# Designing a Minibinder Against an EVE Domain-Containing Protein

The target was an EVE domain-containing protein from Alphaproteobacteria, and the binder was a 94-residue minibinder. Every structure and every verdict on binding below was computed, not measured, so whether any of these designs really binds is unknown.

Target sequence: MTTRYWIGVASRDHVKAAESGGFCQFRHGRTAPIRRLSTGDGVVYYSPRERMGEGAYVRAFTAIGEIRSGTAYHAEQSACFDPWRRDVDYRSANDAPIAPLLGQLSFVRENPNWGLLMRQGFFEITQTDFDAIAKAMGKRPPSPAGGVE

Starting design: MDFIDLTEKQKEFFKKLAKKYGVEYVEVMPDMVAFVVIYKGKRYKVVFNQSFGAVSLADDKGNGLAVLPADLDDEEKVEKRLKIILKIIEKLNQ

The predicted pose of the binder on its target:
């Protein structure tokens, strides 16, 4: 089995809840995206904004990890919403704005309709693109407490 | 919806901008509008995307020719980005 790499799109607050819970869900909890995932696959979230429907612009990749061993499961998130999930080993990573990456990402360069692709909310990307995003998310900001006191 | 929709006021600005530059305005999605640009008999598409803060240029053969960050909330900056894109089209046809 060849490792596959995926982007999901969700508001940052939902991504952080998923990261804290150690799981992923895509396209509002649909089963079809989850069934495509294999153990070890890379997943990364892009967040256009902080909260669904409103909130500050984010326009950044906000979480990244690998699919953990196990199976898809159905979870109760609220009284009327029971999304399908897989568990994820999330990396310690920083938000990475998409703006500096736009020229590097092949799904942007090779697909003039990349905005429509992103609106699908879940799609496969190349390992090269995943690694570029991972590298951007791994850059350490300067430490504010790094001086001698 | 996780995306950043364009407001009706912003869409009206893009319509006026398209008329100013003699290009065709097209609505693609709630967060995306496009200009169809004909230059020296060649067709180009310029897509403005609010959810990613970007403007893209493509030809009619499916090639992406440029992508730039863009602040779609700032009308002056949008027009500056359009001018850069139109200059790129001009240079491609020298």
């Amino acid at each position: 089995m060849t490792t596959r790499y995926w982007i999901g799109v969700a508001s940052r607050d939902h991504v952080k809840a998923a990261e804290s819970g150690g799981f992923c869900q895509f396209r509002h909890g649909r089963t079809a995206p989850i069934r495509r995932l294999s153990t070890g696959d890379g997943v990364v979230y892009y967040s256009p904004r902080e909260r669904m429907g409103e909130g500050a612009y984010v326009r950044a990749f906000t979480a990244i990890g690998e699919i953990r061993s196990g199976t898809a499961y159905h979870a109760e998130q609220s009284a009327c919403f029971d999304p399908w999930r897989r568990d994820v080993d999330y990396r310690s990573a920083n938000d990475a704005p998409i703006a500096p990456l736009l020229g590097q990402l092949s799904f942007v360069r090779e697909n003039p309709n990349w905005g429509l692709l992103m609106r699908q909310g879940f799609f496969e990307i190349t390992q090269t693109d995943f690694d570029a995003i991972a590298k951007a998310m791994g850059k350490r900001p300067p430490s504010p407490a790094g001086g001698v006191e | 919806m996780d995306f950043i929709d364009l407001t009706e006021k912003q869409k009206e600005f893009f319509k006026k901008l398209a008329k100013k530059y003699g290009v065709e305005y097209v609505e693609v999605m709630p967060d995306m509008v496009a200009f169809v640009v004909i230059y020296k008999g060649k067709r180009y598409k310029v897509v403005f995307n609010q959810s990613f803060g970007a403007v893209s240029l493509a030809d009619d053969k499916g090639n992406g020719l440029a992508v730039l960050p863009a602040d779609l909330d700032d009308e002056e900056k949008v027009e500056k980005r359009l001018k850069i894109i139109l200059k790129i089209i001009e240079k491609l046809n020298q």

The starting design met the target along two stretches. Its N-terminal loop ran beside target residues V9, A10, S11, P48 and R49, with F3 and I4 supplying nonpolar side chains and D2 bonding to the backbone of S11. Its strands covered a second patch built around target L102, W114, L116 and R119. There M29 and M32 lay against L116 and R119, D31 formed a salt bridge with R119, and S56 hydrogen-bonded to W114. Between the two, Q50 and D73 reached target Y57.

Each trial mutated the parent sequence, meaning the best design so far. Try to guess each outcome before reading on.

## Trial 1: V67W

Binder V67 sat on strand 5, its side chain against target L102 and V108. The mutation put a large aromatic ring in place of a compact side chain.

V67W is predicted to weaken binding, so the parent sequence stayed as it was. W67 kept both contacts and added target G103 and R109. Elsewhere, binder F3 lost its backbone hydrogen bond to R49, and A58 came away from P112. The likely reason is that the extra bulk disturbed a spot suited to a smaller residue.

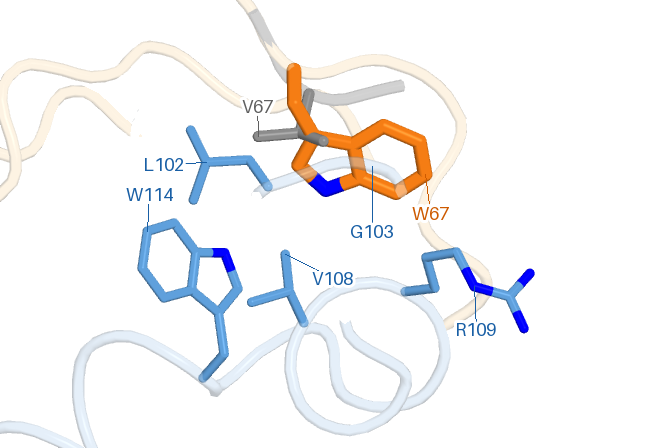
Close-up of V67W with target residues L102, G103, V108, R109 and W114; the old side chain is gray, the new one orange and the target blue. The close-ups each come from a single predicted structure, whose polar contacts are dashed; only those that persist from model to model count as bonds in the text.

## Trial 2: K45H and A54L

Binder K45, on strand 3, had no steady contact with the target. A54, on strand 4, rested against target W114. One mutation changed a polar side chain, and the other enlarged a small nonpolar one.

The pair is computed to be strongly unfavorable, and neither mutation was kept. H45 still touched nothing steadily, while L54 held W114 and also reached L102. Binder D5 gained a salt bridge with R119, but M32 lost its contact with that residue and S56 lost its hydrogen bond to W114. Leucine's added size may have upset the neighboring contacts, though the two mutations were never separated.

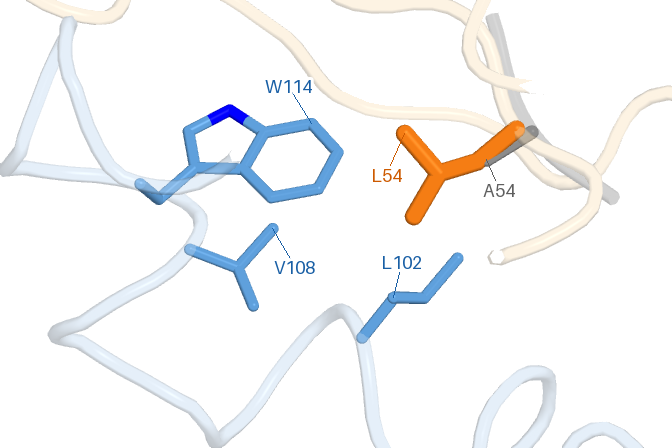
Close-up of A54L with target residues L102, V108 and W114.

## Trial 3: V28N and G53E

Binder V28, on strand 1, only grazed target L116. G53, at the start of strand 4, only grazed target R59. The mutations brought in a polar side chain and a negatively charged one.

Together they are predicted to impair binding badly, and the parent sequence was unchanged. E53 did form a salt bridge with the positively charged R59, and N28 had no steady contact. However, binder Q50 and D73 both lost their hydrogen bonds to Y57. One inference is that the new charge pair did not repay those losses, but the share owed to V28N is unknown.

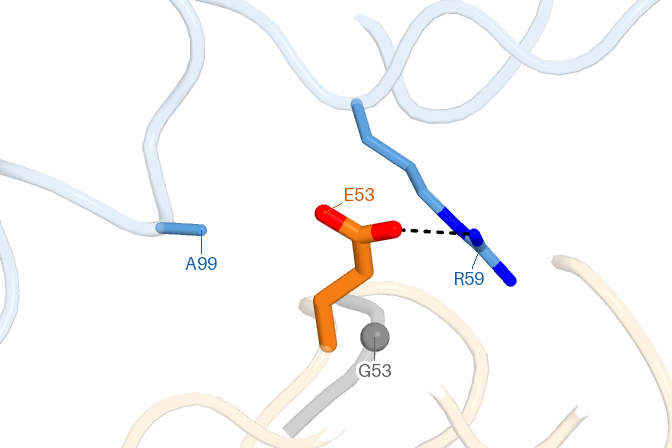
Close-up of G53E with target residues R59 and A99.

## Trial 4: F3W and V28I

Binder F3, in the N-terminal loop, lay against target V9, P48, M118 and R119, and its backbone hydrogen-bonded to R49. V28 again only brushed L116. Both mutations enlarged a nonpolar side chain.

The pair is predicted to be harmless, with no real change in either direction, and it was not carried forward. W3 gave up M118 but kept its other contacts and the backbone bond, while I28 settled against L116. Both positions stayed nonpolar, which may be why little changed.

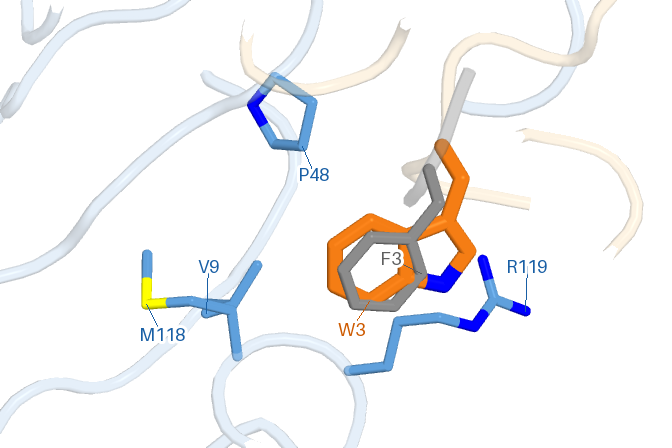
Close-up of F3W with target residues V9, P48, M118 and R119.

## Trial 5: M29I and S56L

Binder M29, on strand 1, lay against target L116 and R119. S56, on strand 4, hydrogen-bonded to W114. The first mutation traded one nonpolar side chain for another; the second replaced a polar one with a nonpolar one.

The predicted effect is negative, and the parent sequence stood. I29 kept its contacts and added G115, whereas L56 merely skimmed P112 and W114. Binder M32 lost L116 and R119, and F3 lost its backbone bond to R49, despite a new salt bridge from D5 to R119. Leucine's side chain cannot hydrogen-bond, a plausible part of the cost, but the pair leaves the blame unsettled.

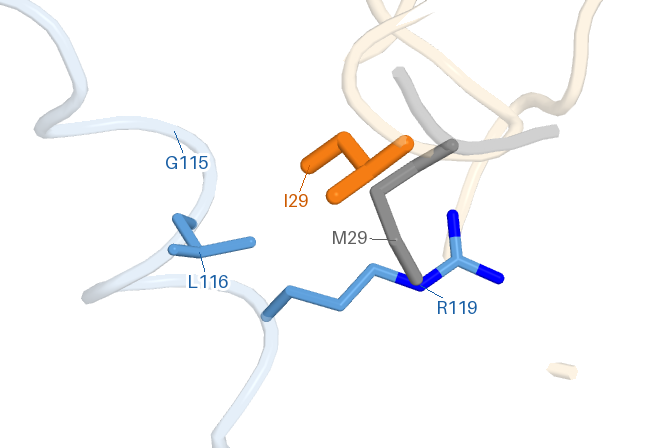
Close-up of M29I with target residues G115, L116 and R119.

## Trial 6: V67L

Position 67 came up again, with V67 still against target L102 and V108. This time the mutation was a modest enlargement.

V67L is predicted to be very harmful, and it was dropped. L67 kept both contacts and added W114, but binder S56 lost its hydrogen bond to W114 and A58 lost P112. Both larger side chains tried here did poorly, which suggests limited room. Size alone is not the full story, since the bulkier tryptophan fared less badly.

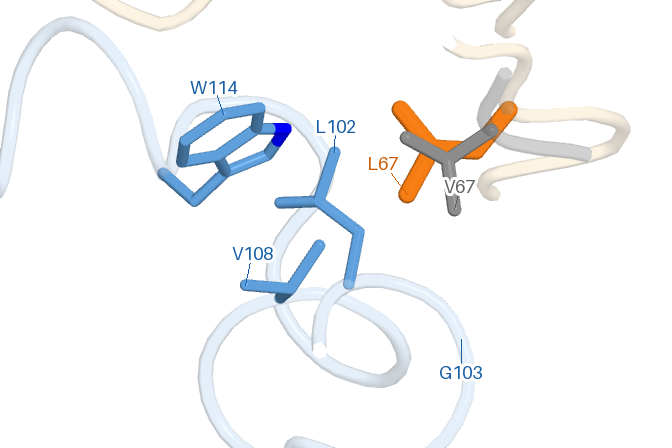
Close-up of V67L with target residues L102, G103, V108 and W114.

## Trial 7: V26I and A58G

Binder V26, on strand 1, had no steady target contact. A58, on strand 4, lay against target P112. One mutation added a little bulk, and the other removed a side chain.

The pair is predicted to improve binding, and both mutations joined the parent sequence. I26 remained clear of the target, and G58 just grazed P112. These contacts do not explain the gain, nor do they show which mutation produced it.

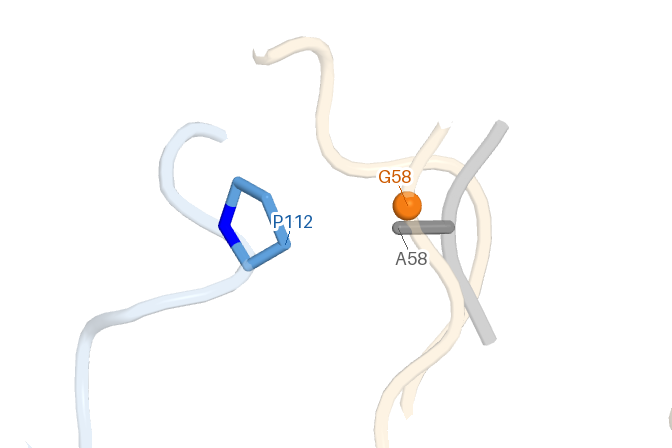
Close-up of A58G with target residue P112.

## Trial 8: M29A

Binder M29 still lay against target L116 and R119. The mutation cut its long side chain down to a small one.

M29A is computed to be neutral, so the parent sequence was retained. A29 kept R119 but lost L116, which binder V28 now covered, while M32 lost R119. The neighbor's new contact may have compensated for the shorter side chain.

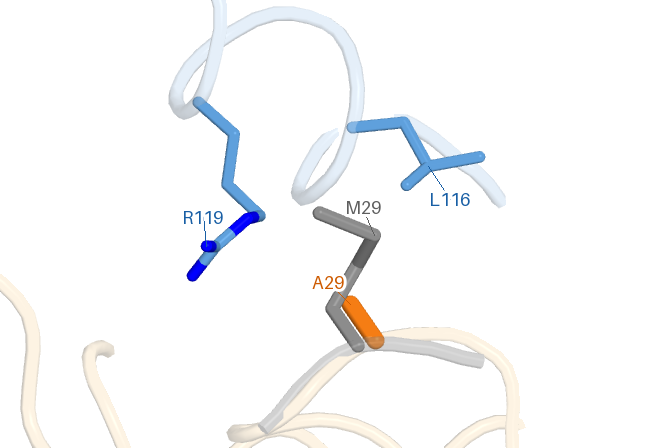
Close-up of M29A with target residues L116 and R119.

## Trial 9: S56V and L57H

Binder S56 held its hydrogen bond to target W114, and its strand 4 neighbor L57 only grazed P112. The mutations made position 56 nonpolar and position 57 polar.

This pair is predicted to weaken binding greatly, and it went no further. Neither new residue made a steady contact. Binder F3 also lost P48, A54 lost W114, and P69 lost L102. Valine's side chain, like leucine's, cannot replace serine's hydrogen bond, which may have contributed; the effect of L57H was not isolated.

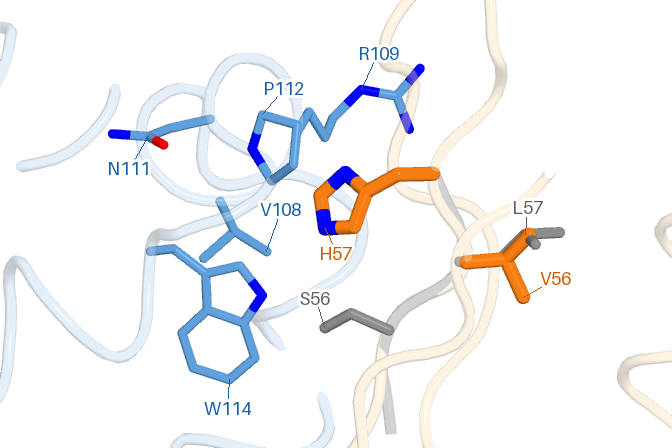
Close-up of S56V and L57H, with the old binder laid onto the new pose and target residues V108, R109, N111, P112 and W114.

## Trial 10: M1S and L68W

Binder M1, at the start of the N-terminal loop, paired backbone to backbone with target G53. L68, on strand 5, only grazed L102. The mutations shortened the first side chain and enlarged the second.

The predicted effect is positive, and both mutations were carried forward. S1 kept the backbone bond, and W68 still just brushed L102. Binder D2 lost M52 and M32 lost R119, so the contacts give no clear reason for the gain.

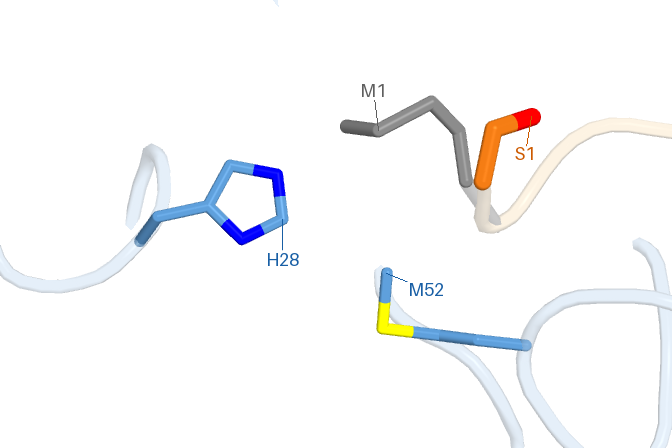
Close-up of M1S with target residues H28 and M52.

## Trial 11: I4D

Binder I4, in the N-terminal loop, lay against target P48, R49 and Y57. The mutation replaced a nonpolar side chain with a negatively charged one, close to a positively charged arginine.

I4D is predicted to be severely harmful, and the parent sequence did not change. D4 formed a salt bridge with R49 and still touched Y57, but it lost P48. Binder F3 lost its backbone bond to R49, and D73 lost its hydrogen bond to Y57. The new charge pair probably did not make up for the lost nonpolar side chain.

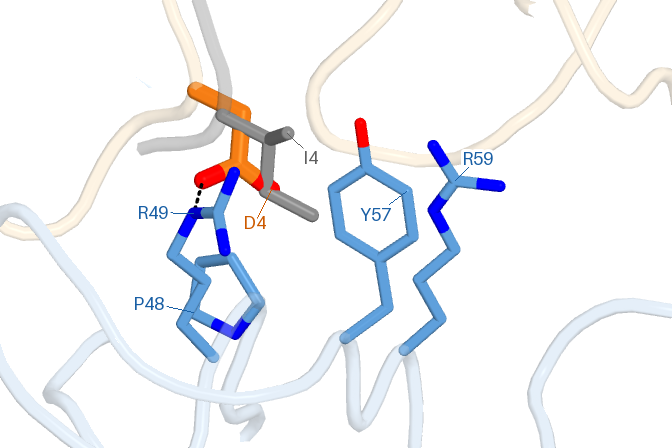
Close-up of I4D with target residues P48, R49, Y57 and R59.

## Trial 12: F52R

Binder F52, in the loop before strand 4, lay against target Y46, W114 and M118. The mutation swapped an aromatic ring for a long, positively charged side chain.

F52R is computed to be highly unfavorable, and it was discarded. R52 kept all three contacts, added G115 and hydrogen-bonded to that residue's backbone. Yet binder S56 lost its bond to W114, and D73 lost its bond to Y57. A charge may suit this largely nonpolar patch poorly.

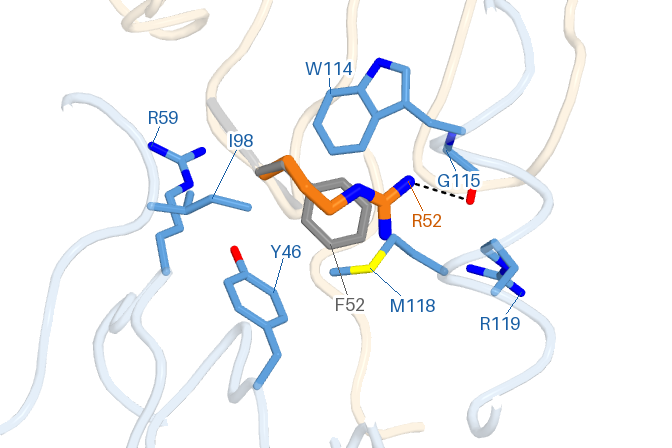
Close-up of F52R with target residues Y46, R59, I98, W114, G115, M118 and R119.

## Trial 13: F52G

The parent sequence still had F52 against target Y46, W114 and M118. This mutation removed the side chain altogether.

F52G is predicted to strengthen binding, and it entered the parent sequence. G52 only skimmed the target, and A54 lost W114. In exchange, binder D5 formed a salt bridge with R119, V47 met P112, and S51 met P48. Removing the bulky ring may have let the surrounding residues settle closer.

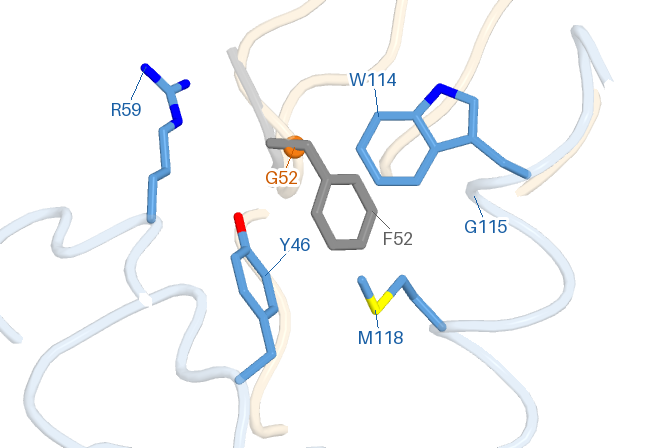
Close-up of F52G with target residues Y46, R59, W114, G115 and M118.

## Trial 14: N49Y

Binder N49, on strand 3, only grazed target W114 and G115. The mutation offered a large aromatic side chain to the same area.

N49Y is predicted to make no real difference, and N49 was kept. Y49 lay firmly against W114, G115 and M118, while binder M29 gained G115 and P30 gained R119. Against that, D31 no longer lay against R119, M32 lost G115, and S56 lost its bond to W114. Gains and losses may simply have balanced.

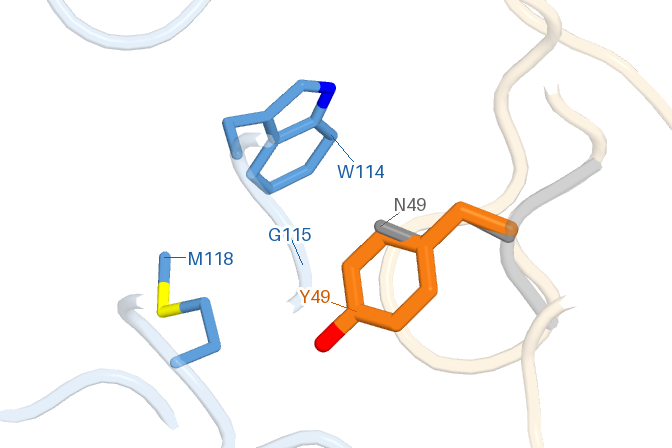
Close-up of N49Y with target residues W114, G115 and M118.

## Trial 15: D2E and Q50K

Binder D2, in the N-terminal loop, touched target A10, and its side chain hydrogen-bonded to the backbone of S11. Q50, in the loop before strand 4, bonded to R59 through both its backbone and its side chain. One mutation lengthened an acid, and the other introduced a positive charge.

The pair is predicted to be harmless but no better, so neither mutation was adopted. E2 touched A10 and S11 without the hydrogen bond, and K50 kept only its backbone bond to R59. Lysine and arginine are both positively charged, which may explain the lost side-chain bond; why the losses cost nothing overall is unclear.

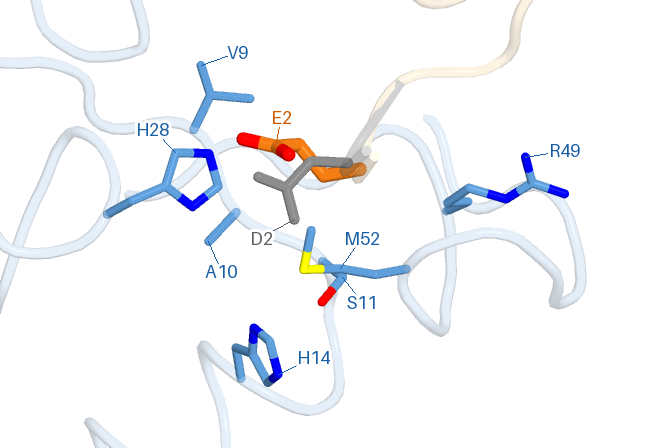
Close-up of D2E with target residues V9, A10, S11, H14, H28, R49 and M52.

## The best design

The overall best was the parent sequence after F52G. It carried M1S, V26I, F52G, A58G and L68W, and is predicted to bind far better than the starting design.

Best design: SDFIDLTEKQKEFFKKLAKKYGVEYIEVMPDMVAFVVIYKGKRYKVVFNQSGGAVSLGDDKGNGLAVWPADLDDEEKVEKRLKIILKIIEKLNQ

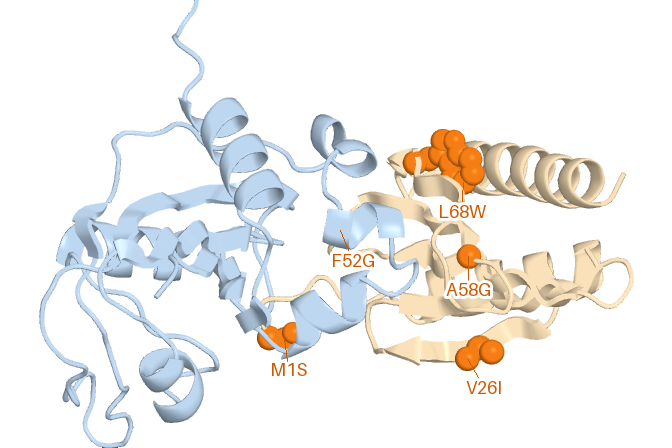
The whole final complex, with the target in pale blue, the binder in pale orange and the side chains that differ from the start as orange spheres.

## What this target wants from a binder

The predictions favor a nonpolar N-terminal loop against target V9, P48, R49 and Y57. Position 4 should stay nonpolar, since aspartate there was strongly unfavorable even with a new salt bridge. Position 3 appears to accept either large aromatic residue, although tryptophan was tried only alongside V28I.

Near target L102 and V108, they favor a compact valine at position 67. Near W114, they favor serine at position 56, with the caution that both nonpolar replacements were tested in pairs and that N49Y lost the same hydrogen bond at no predicted cost. Position 52 did best with no side chain at all and badly with arginine. Position 29 tolerated alanine, so a long side chain seems unnecessary there.

Acids at binder positions 5 and 31 suit the positive charge of R119, and D73 suits Y57, but none of these was mutated directly. D73's bond did disappear in three of the strongly harmful trials, which makes it worth protecting.

What to avoid, on these predictions, is extra bulk at position 67 and charge at positions 4 and 52. Glutamate at position 53 is also suspect, though it was tested only with V28N. Above all, a new contact or salt bridge should not be taken as a gain until its effect on neighboring contacts has been checked.